Student: The target is a DUF4397 domain-containing protein from Mitsuaria sp. TWR114.

Target sequence: MSFAKPTLVAGNDYTLMVWGPAASPQLAVLTDDNRLPTSPTTTAKIRLVNGVASAATGLTLNVDYSALASNVVAGTASTAQTTPASTAALLTVTSPSSTTPVYSLSDLGITAGYVYTVFVMGDSTAMVGSLRRERTNN

Starting nanobody, numbered sequentially: DVQLVESGGGVVQPGGSLRLSCVASGYSISHLIMGWYRQAPGKEREKVAHIMSDGSTSYADSAKGRFTISRDESKNTVYLQMNSLRPEDTAAYYCRALVFRTALNYWGQGTLVTVSS

Here is the predicted structure of the unmutated complex.
Amino acid sequence: MSFAKPTLVAGNDYTLMVWGPAASPQLAVLTDDNRLPTSPTTTAKIRLVNGVASAATGLTLNVDYSALASNVVAGTASTAQTTPASTAALLTVTSPSSTTPVYSLSDLGITAGYVYTVFVMGDSTAMVGSLRRERTNN
Amino acid sequence: DVQLVESGGGVVQPGGSLRLSCVASGYSISHLIMGWYRQAPGKEREKVAHIMSDGSTSYADSAKGRFTISRDESKNTVYLQMNSLRPEDTAAYYCRALVFRTALNYWGQGTLVTVSS
Repeated sequence: MSFAKPTLVAGNDYTLMVWGPAASPQLAVLTDDNRLPTSPTTTAKIRLVNGVASAATGLTLNVDYSALASNVVAGTASTAQTTPASTAALLTVTSPSSTTPVYSLSDLGITAGYVYTVFVMGDSTAMVGSLRRERTNN
Repeated sequence: DVQLVESGGGVVQPGGSLRLSCVASGYSISHLIMGWYRQAPGKEREKVAHIMSDGSTSYADSAKGRFTISRDESKNTVYLQMNSLRPEDTAAYYCRALVFRTALNYWGQGTLVTVSS
């Protein structure tokens, strides 16, 4: 199988995500925002990418008890949101269709000046989360 | 709606211990994130500890090694065991919960802990 050739702009950073049903995979071309946070000595940036096949309800990214990005629909990424640096953050991804988090990290170090992307992939019956620390462009 | 009621605060000497309780009602703690915050006089409210529905825990640096968060699902209650207490632990302690399904969060009314000789 193959995908249509994406159009990329020089100087931009991208995440290419193959997602969707195994019989009909999709390509999402997501533009990254890897610029430093505005307060890079005390804060970081974080976003959520929803790659869950079969169109579940939107997902919410929480850090501690703050919903940083709500209703992130399948095939999309939230904007990067500022969060305080922490040596022991609670990160959760939640869904209105689940009584438990679809992904969680209960003792996460969030380093000031870094940009993070949380991915939730798979399908509605078997979701897998991961965290990527991005290389910043400064 | 979720109601959170703290208890177990009091006055204790340095080096002493206290156990705080937070009884949740209106929702099962198996579907909540629960934790403890504290606010000392003149200071911002700060995280102390939290516990997930799967039992995993996290602690602020000031609490590590001295405080233990735990839960008892049969009583719908979360505990904070505080050992080796110091005067700087003097604060109002608040229970907090996040409901996974709605992402709404709730505070208890607080319980006062005073550590003094």

Tutor: All structures and binding outcomes here are computed, and none has been checked by experiment.

Student: Binder Ser53, in CDR2, only grazes target Thr100 and Pro101. Tell me if S53L compromises binding.

Tutor: Yes, predicted binding is severely compromised, and no reliable pose emerges. There may be too little room for leucine here. The starting design remains the baseline.

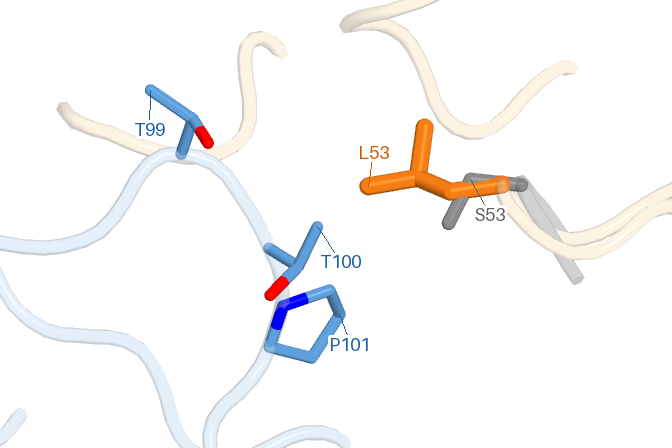
S53L near target Thr99, Thr100 and Pro101, with the old side chain gray, the new one orange and the target blue. Here and below, any dashes link polar atoms that lie close in one sampled model; some don't hold up in repeat predictions, and the text doesn't count them.

Student: Binder Arg101, in CDR3, rests on target Pro96 and hydrogen-bonds to its backbone. Comment on whether R101T favours or disfavours binding.

Tutor: It favours predicted binding and becomes the baseline. Thr101 packs against target Thr99 instead, while binder Ser58 loses a hydrogen bond to the backbone of target Ala88. A short, less flexible side chain may suit this loop well enough to outweigh the lost bonds.

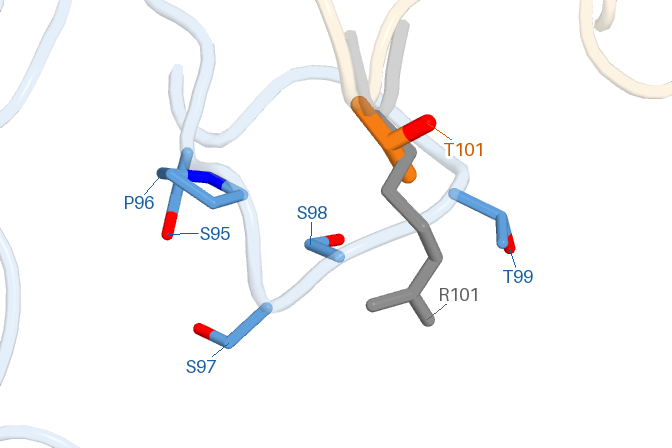
R101T beside the target loop from Ser95 to Thr99.

Student: Binder Ile33, in CDR1, touches target Tyr65 and Leu90, while binder Phe100, in CDR3, lies against target Thr94, Thr99, Thr100 and Pro101. Is I33V+F100Y an improvement or a regression?

Tutor: A predicted improvement, so both carry forward. Each keeps the same partners. Tyrosine's hydroxyl may suit the threonine-rich patch, or valine may fit more easily, but neither mutation can take the credit alone.

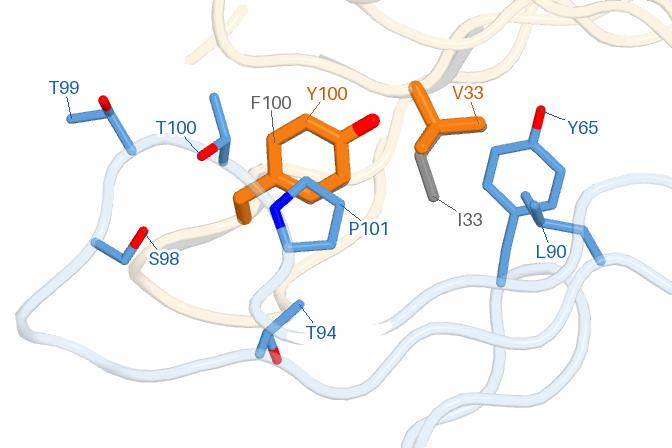
I33V+F100Y with target Tyr65, Leu90, Thr94 and Ser98 to Pro101.

Student: Binder Tyr100 now covers that patch, and binder Asn105, also in CDR3, packs against target Tyr65 and hydrogen-bonds to its backbone. Does Y100M+N105F compromise binding?

Tutor: Yes, heavily, in the prediction, so the baseline stays. The nanobody docks differently. Met100 meets target Met121, while Phe105 makes backbone hydrogen bonds with target Gly20 and Ala22 and touches Gly20, Pro21, Ala53, Gly122 and Asp123. Removing the original ring and a polar contact together probably undermines the earlier pose.

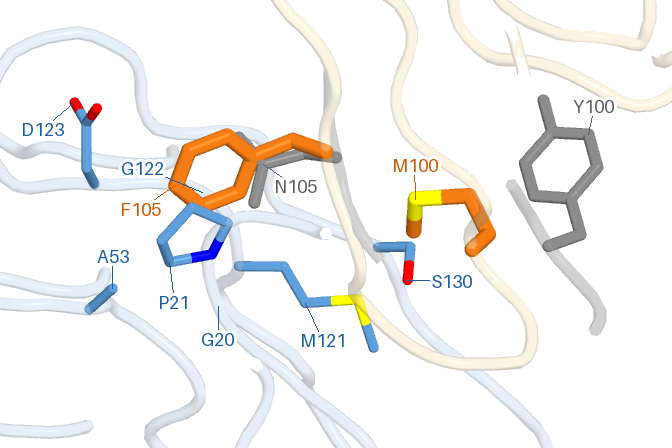
Y100M+N105F near target Gly20, Pro21, Ala53 and Met121 to Asp123, with the old binder laid onto the new pose.

Student: Binder Met34, in CDR1, hardly reaches target Tyr65. Does M34V favour or disfavour binding?

Tutor: It favours modelled binding and is kept. Val34 is just as distant, but binder His50 shifts its hydrogen bond from the backbone of target Ser106 to the side chain. Binder Thr101 gains contact with target Pro96, and binder Ser58 stops packing against target Asp107. Position 34 usually faces a nanobody's core, so the effect is probably indirect.

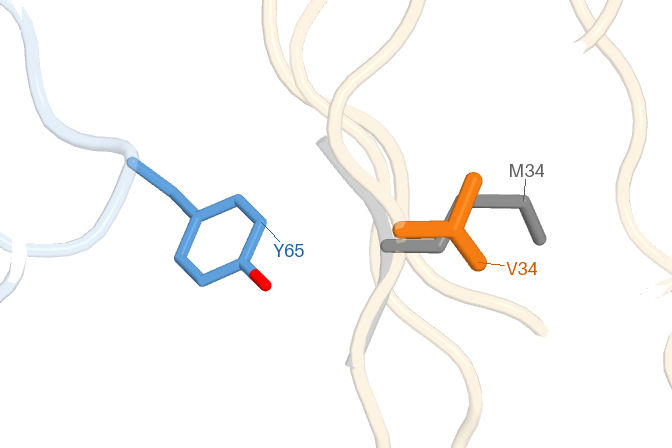
M34V with target Tyr65.

Student: Binder Arg96, in CDR3, hydrogen-bonds to the backbone of target Asp64 and leans on Tyr65. Is R96A an improvement or a regression over the baseline?

Tutor: A large predicted regression, with no dependable pose, so it is dropped. Alanine likely lacks both the reach to cover the tyrosine and the side-chain donor for that bond.

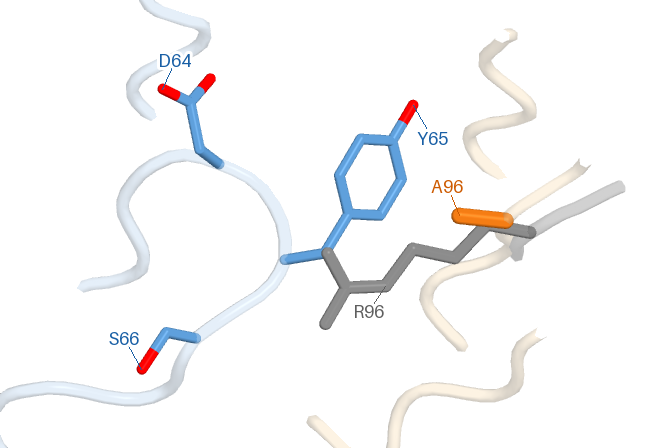
R96A beside target Asp64, Tyr65 and Ser66.

Student: Binder Ser58, in CDR2, hydrogen-bonds to target Asp107, and binder Arg96 still holds target Asp64 and Tyr65. Tell me if S58D+R96G compromises binding.

Tutor: Yes, predicted binding falls sharply and no convincing pose forms, so neither is kept. Asp58 could repel target Asp107, but given the alanine result, losing the arginine may be explanation enough.

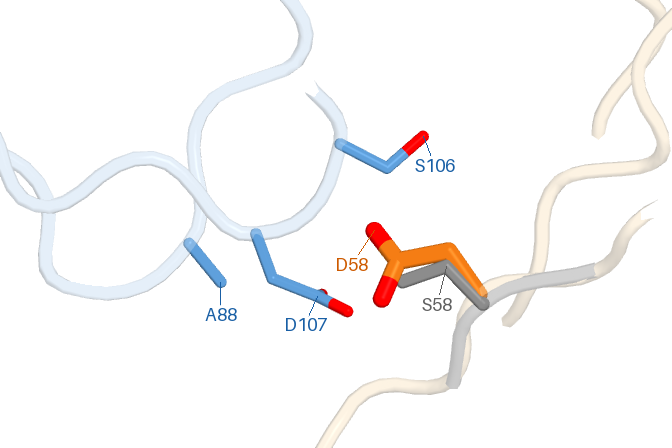
S58D near target Ala88, Ser106 and Asp107, with the mutant laid onto the earlier pose.

Student: Back to binder Tyr100 on the threonine patch and binder Asn105 on target Tyr65. Comment on whether Y100H+N105P favours or disfavours binding.

Tutor: It strongly disfavours predicted binding and is discarded. His100 keeps all four partners, but Pro105 scarcely meets target Tyr65, and binder His50 loses its bond to target Ser106. Proline cannot donate a hydrogen bond and restricts the backbone, which makes it the likelier cause, though histidine may contribute.

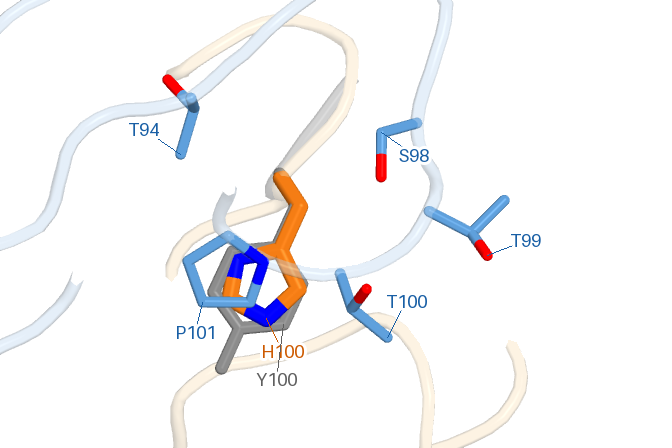
Y100H against target Thr94 and Ser98 to Pro101.

Student: Binder Leu98, in CDR3, packs against target Asn62 and Tyr65. In terms of binding, is L98H an improvement or a regression?

Tutor: A steep regression in the prediction, leaving no trustworthy pose, so leucine stays. A polar ring is probably a poor substitute for a nonpolar side chain beside the target tyrosine.

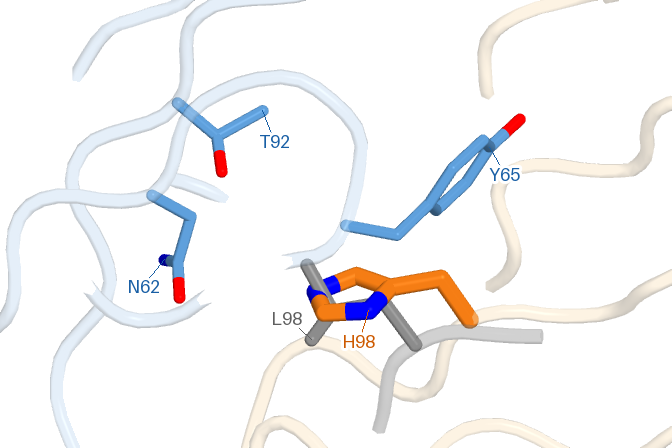
L98H among target Asn62, Tyr65 and Thr92.

Student: With the same leucine against target Asn62 and Tyr65, does L98Y compromise binding?

Tutor: Yes, the predicted loss is again large, with no settled pose, and the baseline holds. Two different rings fare poorly, which suggests that this spot needs leucine's compact, branched shape.

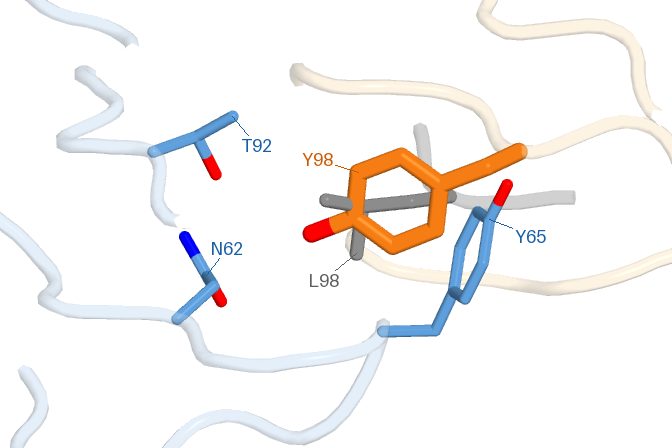
L98Y among target Asn62, Tyr65 and Thr92.

Student: In CDR1, binder His31 touches target Thr99, and binder Leu32 has no consistent partner. Does H31T+L32M favour or disfavour binding?

Tutor: It favours computed binding, and both join the baseline. Thr31 still touches target Thr99, Met32 has no lasting contact, and binder Thr101 lets go of target Pro96. The contacts don't explain the gain or show which mutation supplies it.

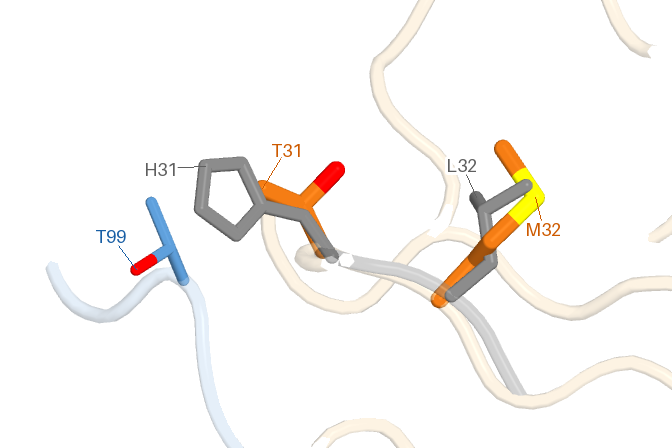
H31T+L32M with target Thr99.

Student: Binder Ser30, in CDR1, brushes target Thr99, and binder Ser53 skims target Thr100 and Pro101. Is S30F+S53L an improvement or a regression?

Tutor: A large predicted regression, so both serines stay. Phe30 remains marginal. Leu53 packs against target Thr100, but binder His50 loses its bond to target Ser106. Since S53L also fares poorly alone, the leucine may be wedging CDR2 out of place.

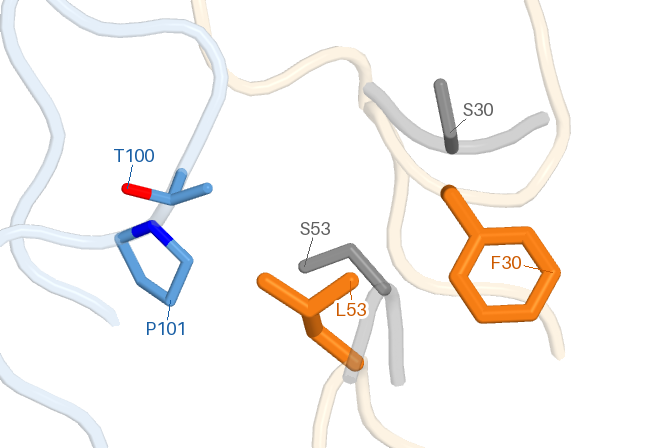
S30F+S53L with target Thr100 and Pro101.

Student: Binder Ser30 still has only that faint contact with target Thr99. Tell me if S30T compromises binding.

Tutor: No, predicted binding is intact but about the same, so the baseline is unchanged. Thr30 hardly meets the target either, and its extra methyl probably has little to press against.

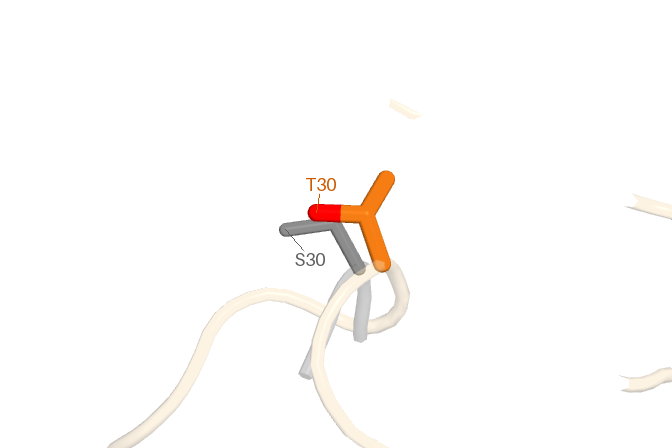
S30T, with no target residue close enough to draw.

Student: In CDR3, binder Ala97 barely reaches target Tyr65, whereas binder Asn105 packs against it and bonds to its backbone. Comment on whether A97D+N105R favours or disfavours binding.

Tutor: It greatly disfavours predicted binding, gives no reliable pose and is set aside. Aspartate may bury a charge at the loop's base, and arginine may be too long to replace asparagine's bond. Either could be responsible.

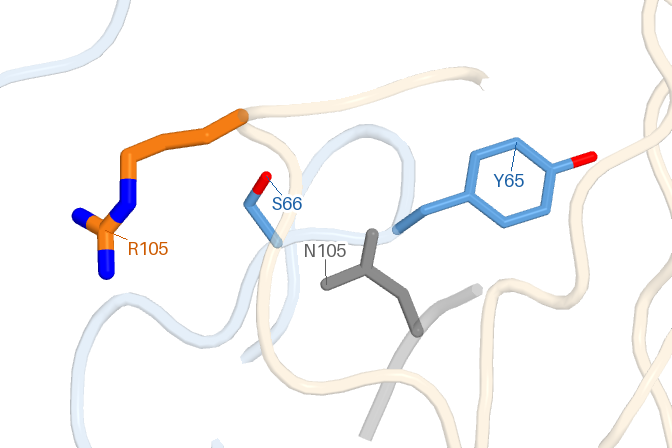
N105R near target Tyr65 and Ser66, with the mutant laid onto the earlier pose.

Student: Binder Leu98 sits on target Asn62 and Tyr65, and binder Ala103, also in CDR3, on target Thr60. Is L98K+A103I an improvement or a regression?

Tutor: A major predicted regression without a credible pose, so neither carries forward. A charge in place of leucine is suspect, given that position's sensitivity, though isoleucine could also crowd target Thr60.

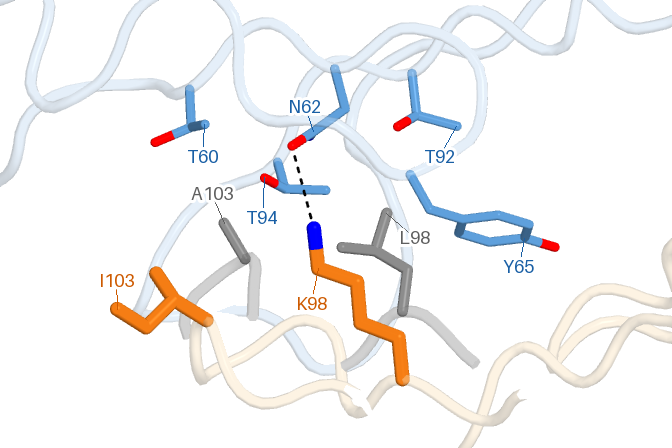
L98K+A103I with target Thr60, Asn62, Tyr65, Thr92 and Thr94.

Student: Binder Val33 contacts target Tyr65 and Leu90, and binder Ser53 lies just at the edge of target Thr100 and Pro101. Does V33W+S53Q compromise binding?

Tutor: Yes, drastically in the prediction, and no dependable pose remains, so the baseline stands. Both add bulk where space is probably tight, but their effects cannot be separated.

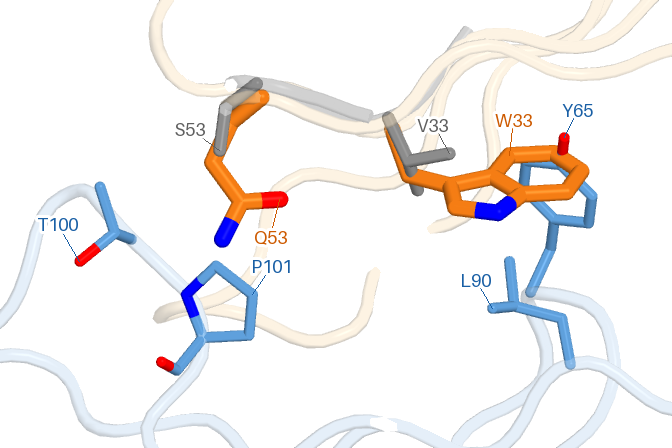
V33W+S53Q near target Tyr65, Leu90, Thr100 and Pro101, with the mutant laid onto the earlier pose.

Student: Binder Val34 is barely in touch with target Tyr65, and binder Met52, in CDR2, packs against target Leu90. Does V34E+M52I favour or disfavour binding?

Tutor: It disfavours predicted binding, though less severely, and is not kept. Glu34 gains a backbone hydrogen bond to target Tyr65, and Ile52 still meets target Leu90. However, binder Arg96 loses its bond to target Asp64, and binder His50 switches back to the backbone of target Ser106. An inward-facing charge may distort the binding surface, though isoleucine could share the blame.

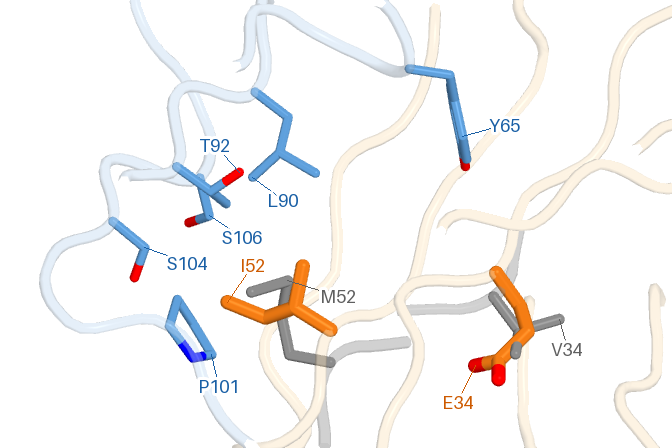
V34E+M52I with target Tyr65, Leu90, Thr92, Pro101, Ser104 and Ser106.

Student: Binder Ser30 only grazes target Thr99. Is S30E an improvement or a regression over the baseline?

Tutor: Neither; it is predicted to perform on par, and serine stays. Glu30 makes the same faint contact, so its charge probably sits in solvent.

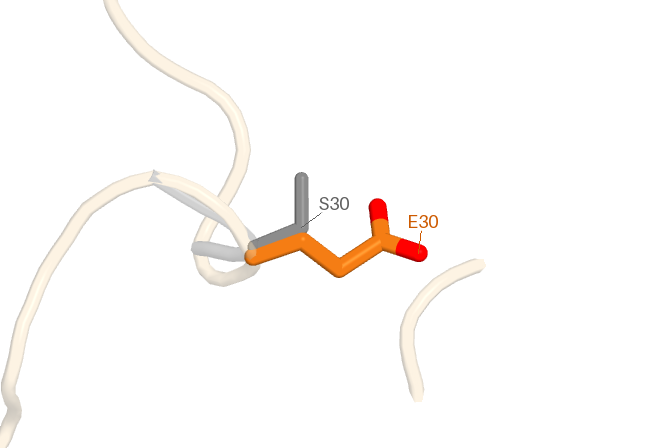
S30E, with no target residue close enough to draw.

Student: Which design comes out best overall?

Tutor: The one carrying H31T+L32M+I33V+M34V+F100Y+R101T. Its interface is confidently modelled, and its predicted binding is far better than the starting design's.

Final sequence: DVQLVESGGGVVQPGGSLRLSCVASGYSISTMVVGWYRQAPGKEREKVAHIMSDGSTSYADSAKGRFTISRDESKNTVYLQMNSLRPEDTAAYYCRALVYTTALNYWGQGTLVTVSS

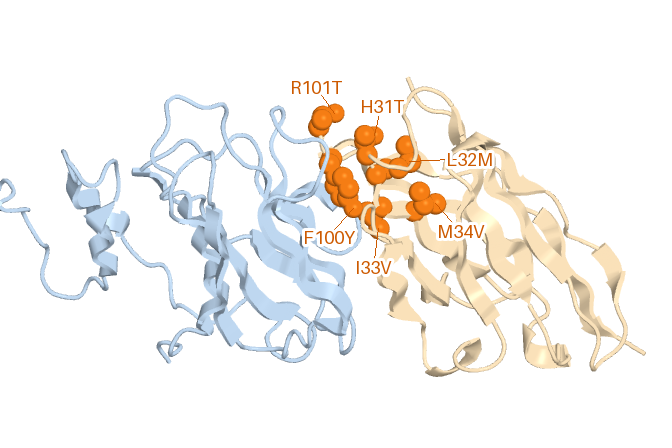
The final complex, with the target pale blue, the binder pale orange and the side chains that differ from the start as orange spheres.

Student: What does this target want from a binder?

Tutor: The predictions favour surrounding target Tyr65 with binder Val33, Tyr37, Arg96, Leu98 and Asn105, plus a backbone hydrogen bond from Gly35. The clearest needs are a long hydrogen-bond donor at 96 and a branched, nonpolar side chain at 98. Asparagine at 105 also looks worth keeping, although it is only ever replaced alongside another mutation.

Around that centre, the best model has binder Lys47 forming a salt bridge with target Asp64, and binder Val33, His50 and Met52 covering target Leu90. Binder His50 and Ser58 hydrogen-bond to target Ser106 and Asp107, respectively. The target's threonine-rich patch appears to suit an aromatic ring at binder position 100, flanked by threonines at 31 and 101.

The predictions also favour valine at binder position 34 and tolerate threonine or glutamate at 30. They argue against shortening Arg96, putting rings at 98 or enlarging Ser53, and more tentatively against bulk at 33 or charges at 34, 97 and 98.